Mutating a nanobody against Haemophilus influenzae DsbD

The target is the thioredoxin domain of the thiol:disulfide interchange protein DsbD from Haemophilus influenzae.

Target sequence: TTTQSAVENMPVSQVKFKQIKNTEELDRTLAENPHSIAMLDLYADWCVACKEFEKLTFSDPQVQQQFQNILLLQVNMTKNSPENKALMERFNVMGLPTILFFDQQNNEIQGSRVTGFMDADAFSNWLKALH

Starting nanobody, numbered sequentially rather than by an antibody scheme: QVQLQESGGGLVQAGGSLRLSCAASGRTSSIRYMGWFRQAPGKEREFVATVDVKTDFPVYADFVKGRFTLSRDNAKNMVYLQMNSLKPEDTAVYYCGAETSSYSGGFNARFTYWGQGTQVTVSS

This is the structural model for those sequences.
Amino acid sequence: TTTQSAVENMPVSQVKFKQIKNTEELDRTLAENPHSIAMLDLYADWCVACKEFEKLTFSDPQVQQQFQNILLLQVNMTKNSPENKALMERFNVMGLPTILFFDQQNNEIQGSRVTGFMDADAFSNWLKALH
Amino acid sequence: QVQLQESGGGLVQAGGSLRLSCAASGRTSSIRYMGWFRQAPGKEREFVATVDVKTDFPVYADFVKGRFTLSRDNAKNMVYLQMNSLKPEDTAVYYCGAETSSYSGGFNARFTYWGQGTQVTVSS
Repeated sequence: TTTQSAVENMPVSQVKFKQIKNTEELDRTLAENPHSIAMLDLYADWCVACKEFEKLTFSDPQVQQQFQNILLLQVNMTKNSPENKALMERFNVMGLPTILFFDQQNNEIQGSRVTGFMDADAFSNWLKALH
Repeated sequence: QVQLQESGGGLVQAGGSLRLSCAASGRTSSIRYMGWFRQAPGKEREFVATVDVKTDFPVYADFVKGRFTLSRDNAKNMVYLQMNSLKPEDTAVYYCGAETSSYSGGFNARFTYWGQGTQVTVSS
């Protein structure tokens, strides 16, 4: 096995994302955020770039270390449910992958939205700039 | 632009195999994702398998369950779908798709460029 095989199914260092089903759950969860920043990752099972984010970017140790200080939320957009449509409309989401960042007042941080794949170095720098 | 041409469809008995091919031409260096989609009569087009052509990272629909394998030949700008253990439910027109952006308004696996499709019919 290569060093990279540990990344494929490695249980080590992976911060868990809270799965969010709808806008009401999102609002409650943001209101209880113990950190200064929350991150909402919109993904789908058919989204190649989303899967690349998970395997190549989120798994990176530098990104994982920064995740320790961020409330991590995910929404599975695989199905076109009424709940998913409401979330897309609320945030004017036009495509995937889309990552949203929220401040301590639960407002989206201006200019912080990520659309499209970023590698681990770029994403780590993006996270640092939010603080 | 990008032009896509599928081939390899046909009639096969349940349990059999087919290999679909997709040839890309035109501005092929701009392609980021390529893949296969299918549409059965009375149903919407659905995602089958796609690949990031820069990283060779593949994604398969759940119904594939290891039966189909996507592969590429970069020198020939070809993408293939090896379809094994075929079932009557796999009967559909199979389309090759291509996309040039890592972000698009293409929810539900919509791509910008499409081939004309190739018929796959699986008989019992």

All structures and binding outcomes here are computed, and none has been measured.

1. With A109→G in the binder's CDR3, predicted binding gets much better. Alanine and glycine alike only graze target W46, and the changes come elsewhere in the loop. Binder S102 and S104 gain hydrogen bonds to the target backbone at T115 and A49 respectively, S104 settles against target V48, and binder F107 leaves target M88. Glycine probably lets the loop adopt a better-fitting shape. This candidate becomes the running best.

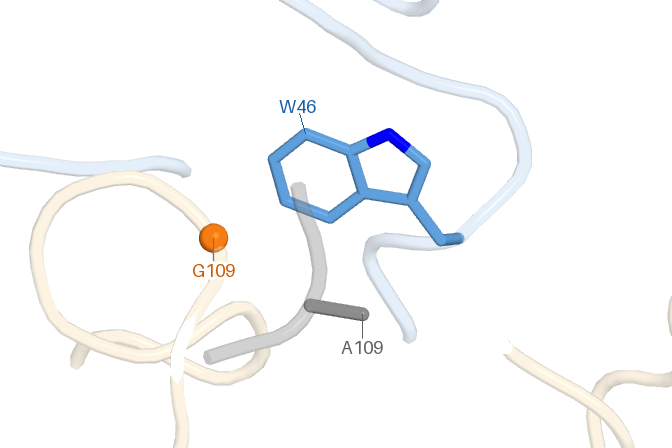
A109→G beside target W46, with the old binder laid onto the new pose, the old side chain gray, the new residue orange and the target blue. Here and below, any dashes link polar atoms that lie close in one sampled model; the discussion ignores those that don't recur across predictions.

2. Scoring of S104→Q, G106→L and F111→P, all in CDR3, places the candidate above the running best in predicted binding. Q104 hydrogen-bonds to the target backbone at W46 and V48, where serine reached V48 and A49. L106 covers target M88 and V93 through L96, a largely hydrophobic patch where glycine only brushed G95. Binder position 111 makes no lasting contact either way. Burying leucine plausibly helps, though the contributions cannot be separated, and all three mutations carry forward.

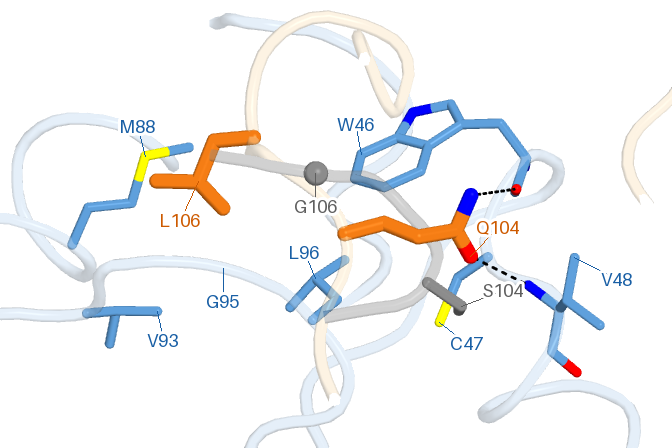
S104→Q and G106→L with target W46, V48, M88, V93 and L96.

3. Introduced into the running best, F57→W in CDR2 produces a predicted loss in binding. Phenylalanine lies against target K51, E52 and K55 on a helix. Tryptophan trades K51 for L56, and binder S102 loses its bond to target T115. The larger ring may shift how the binder sits, and F57 stays.

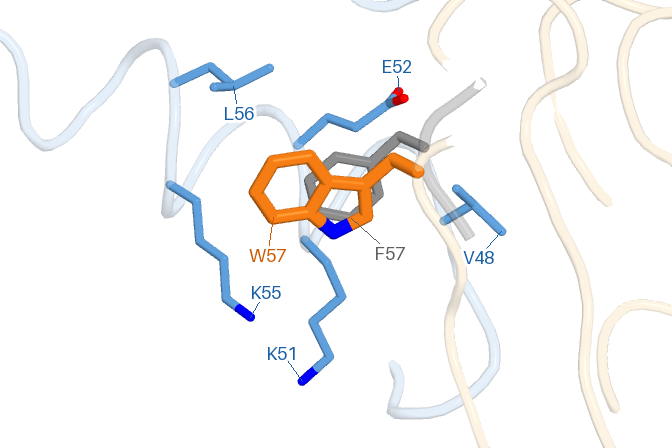
F57→W with target K51, E52, K55 and L56.

4. The F57→K and G109→N substitutions sharply reduce predicted affinity. The candidate cannot be placed reliably on the target, so there are no new contacts to read. Replacing the ring with a positive charge near target K51 and K55 could hurt, as could losing glycine's flexibility in CDR3. Neither mutation is kept.

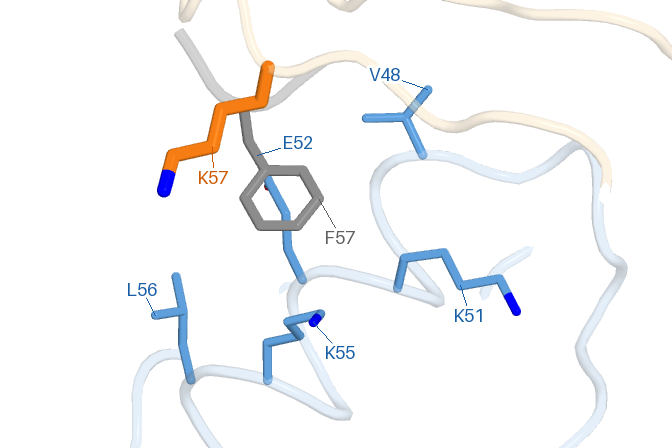
F57→K with target V48, K51, E52 and K55.

5. The change is L106→F with N108→H in CDR3, and the modelled hold on the target is looser. Phenylalanine keeps leucine's partners and adds target W46 and M77. Binder position 108 stays marginal, while its neighbour F107 loses target N80. The wider reach at 106 does not rescue the pair, and the contacts do not show which mutation costs more. Both are dropped.

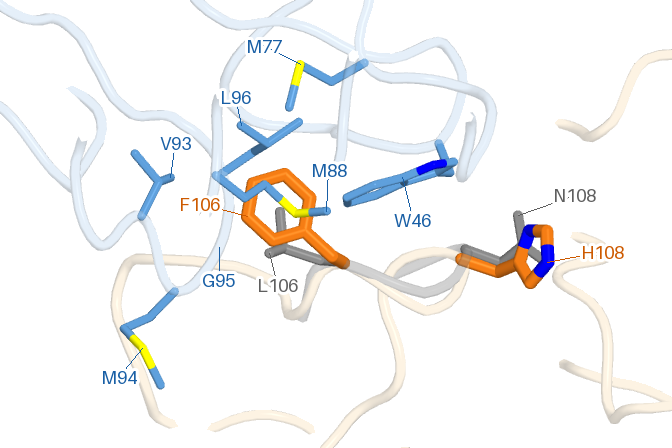
L106→F and N108→H with target W46, M77, M88 and M94.

6. Now, when it comes to Q104→M, predicted binding gets much worse. Methionine still rests on target W46 and keeps the main-chain bond to target L96, but it cannot replace glutamine's hydrogen bonds to the backbone of W46 and V48. That suggests the polar tip matters more than side-chain length. Q104 stays.

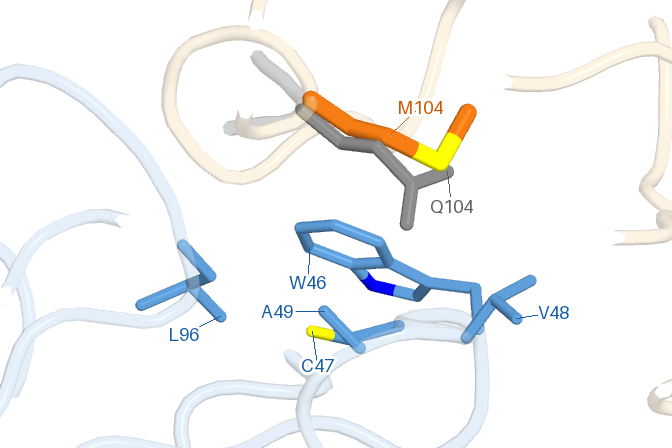
Q104→M with target W46, V48 and L96.

7. Scoring of L106→Y puts its predicted binding about level with the running best. Tyrosine keeps target M88 and M94 and gives up V93, G95 and L96, while its main chain gains a hydrogen bond to M94. The new bond may offset the lost packing. Leucine is retained.

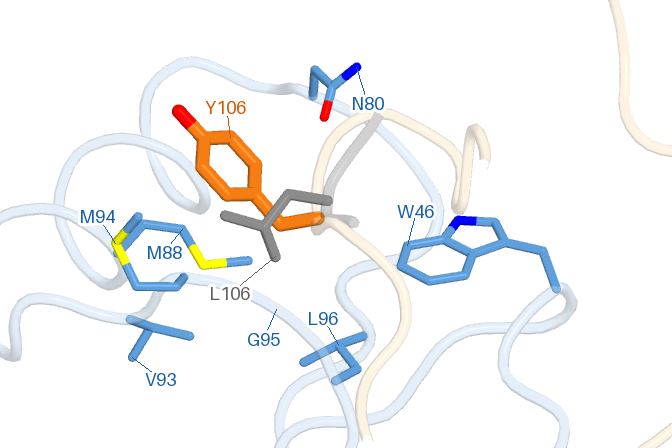
L106→Y with target M88, V93, M94 and L96.

8. Introduced together into CDR3, Y103→L and F107→P produce a predicted gain in binding. L103 keeps tyrosine's contacts with target G95 and L96 and exchanges M94 for T115, while P107 meets target N80 as phenylalanine did. Binder L106 now also reaches target W46 and M77, and binder F57 reaches target V48, although binder S102 loses its bond to T115. Smaller side chains and a stiffer loop may seat the binder more closely. The pair joins the running best.

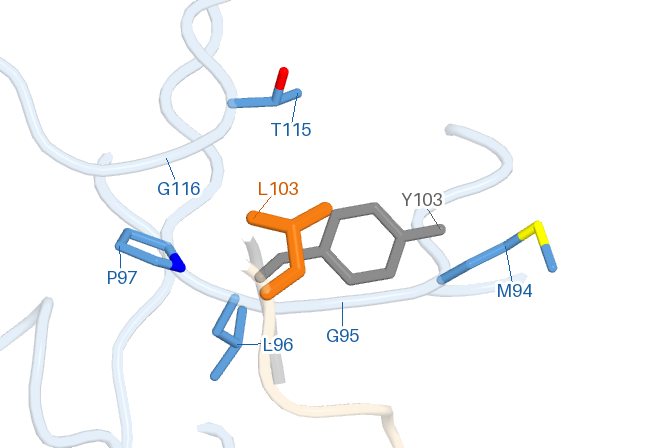
Y103→L with target M94, G95, L96 and T115.

9. The substitutions T55→R in CDR2 and L106→I and G109→Y in CDR3 reduce predicted affinity. R55 makes a salt bridge to target E52 in place of threonine's hydrogen bond, and Y109 leans on target W46. However, I106 misses target M77, and binder F57 loses target V48. Poorer packing or the loss of glycine may outweigh the salt bridge. The candidate is set aside.

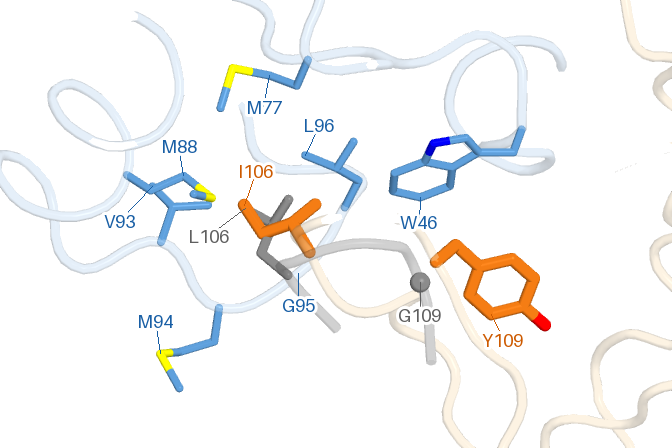
L106→I and G109→Y with target W46, M77, M88 and M94.

10. Changing Q104→E leaves the predicted hold looser. Glutamate still hydrogen-bonds to the target backbone, but at V48 and A49 instead of W46 and V48, and binder F57 slips off target V48. A carboxylate cannot donate a hydrogen bond as the amide can, and it is costlier to bury, either of which could explain the loss. Glutamine remains.

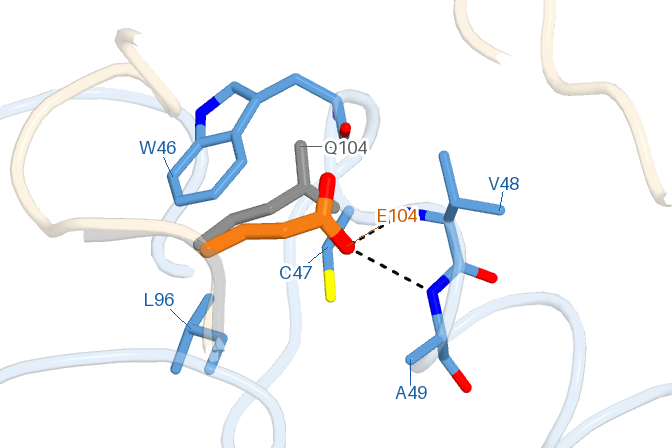
Q104→E with target W46, C47, V48 and A49.

11. With D52→G in CDR2 and L103→P in CDR3, predicted binding gets worse. Glycine removes a negative charge close to target E52, but also the packing that aspartate made there. Proline holds on to target G95 and loses L96 and T115. The lost packing probably exceeds any electrostatic relief, and neither mutation carries forward.

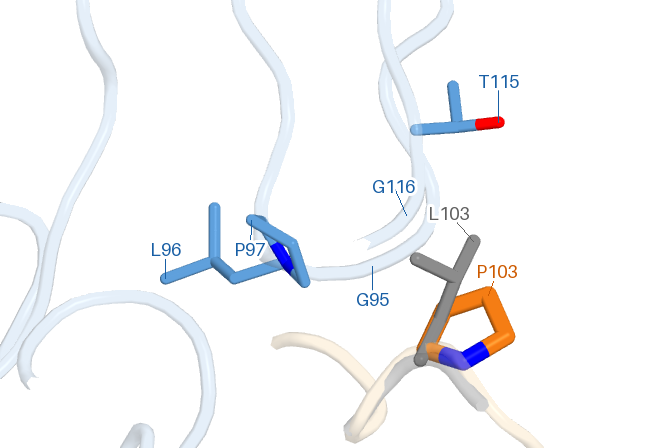
L103→P with target G95, L96 and T115.

12. V59→A in CDR2 scores roughly level with the running best in predicted binding. Alanine still touches target V48 and K51 but no longer W46, and binder D62 is no longer close to the like-charged target D45. These effects may cancel, or both may be small. V59 stays.

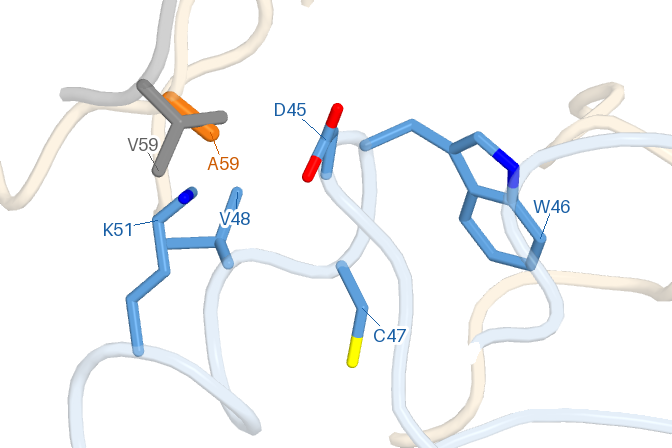
V59→A with target D45, W46, V48 and K51.

13. Introduced into the running best, S102→A, L103→I and G109→D produce a large predicted loss in binding. Binder position 102 stays peripheral, I103 keeps leucine's partners, and D109 loses glycine's faint touch on target W46. Further off, binder L106 loses target M77 and V93, and binder F57 loses target V48. This suggests a displaced CDR3, perhaps from replacing glycine, though no mutation is isolated. All three are dropped.

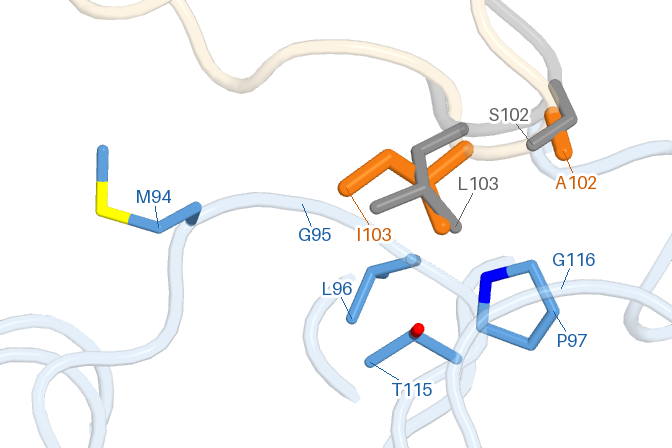
L103→I and S102→A with target G95, L96, P97 and T115.

14. The Q104→I substitution greatly reduces predicted affinity. Like methionine, isoleucine preserves the contact with target W46 and the main-chain bond to target L96, but forfeits the side-chain hydrogen bonds. It probably leaves polar target backbone covered without a partner, so Q104 is kept.

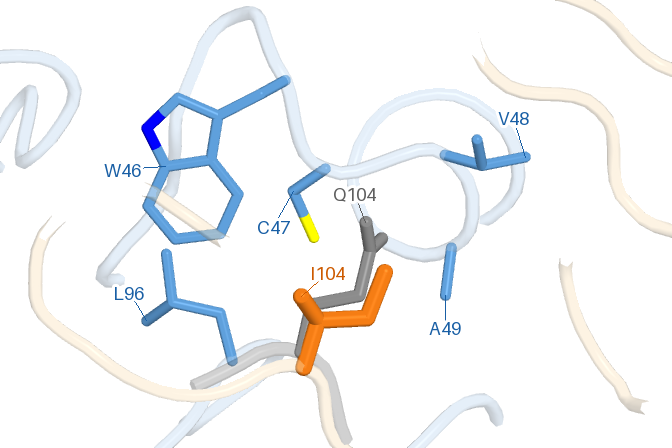
Q104→I with target W46, V48 and L96.

15. The change is T50→I in CDR2 with Q104→N and G105→K in CDR3, and the modelled hold is far looser. I50 meets target V48 as threonine did, and K105, like glycine, only skims the target. The shorter N104 keeps the bond to the backbone of target V48 but loses the one to W46. That loss, or loop strain from replacing glycine, may contribute, but the contacts hardly explain so large a drop. The candidate is not kept.

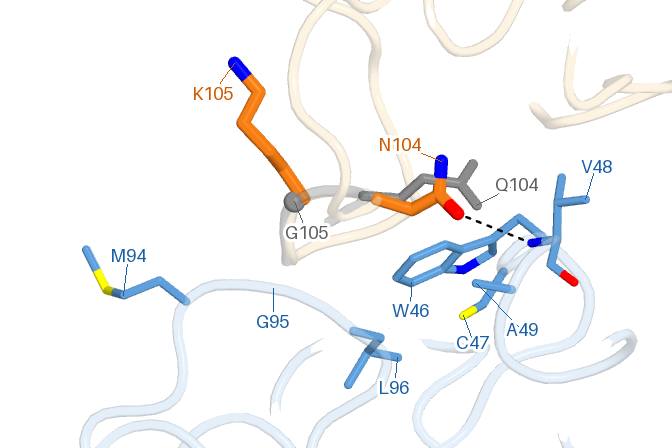
Q104→N and G105→K with target W46, V48, M94 and G95.

The best design overall is candidate 8, which carries Y103→L, S104→Q, G106→L, F107→P, A109→G and F111→P. Its interface is modelled with confidence, and it is predicted to bind far better than the starting nanobody.

Final sequence: QVQLQESGGGLVQAGGSLRLSCAASGRTSSIRYMGWFRQAPGKEREFVATVDVKTDFPVYADFVKGRFTLSRDNAKNMVYLQMNSLKPEDTAVYYCGAETSSLQGLPNGRPTYWGQGTQVTVSS

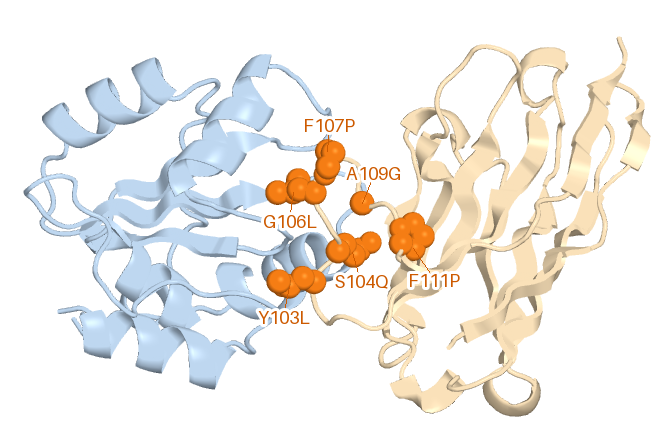
The final complex, with the target pale blue, the binder pale orange and the side chains that differ from the start as orange spheres.

The predictions favor a CDR3 that pairs hydrogen bonds to the target backbone with moderately sized hydrophobic side chains. The clearest preference is glutamine at binder position 104, bonding to the backbone of target W46 and V48 while its main chain pairs with target L96. Leucine at 106 covers target W46, M77, M88 and V93 through L96, though tyrosine does about as well where tried. Binder L103, on target G95, L96 and T115, is favored together with P107, on target N80. Glycine at 109 appears to matter through loop shape.

Along the target helix, the predictions favor binder F57 against V48, K51, E52 and K55, and tolerate valine or alanine at binder position 59. Supporting contacts come from binder Y33 and T50 on target V48, binder F47 on target W46, and binder T55 bonding to target E52.

The predictions argue against hydrophobic or acidic residues at binder position 104 and tryptophan at 57. Lysine at 57, proline at 103, asparagine at 104, phenylalanine or isoleucine at 106, and asparagine, aspartate or tyrosine at 109 also call for caution, although each is seen only alongside other mutations.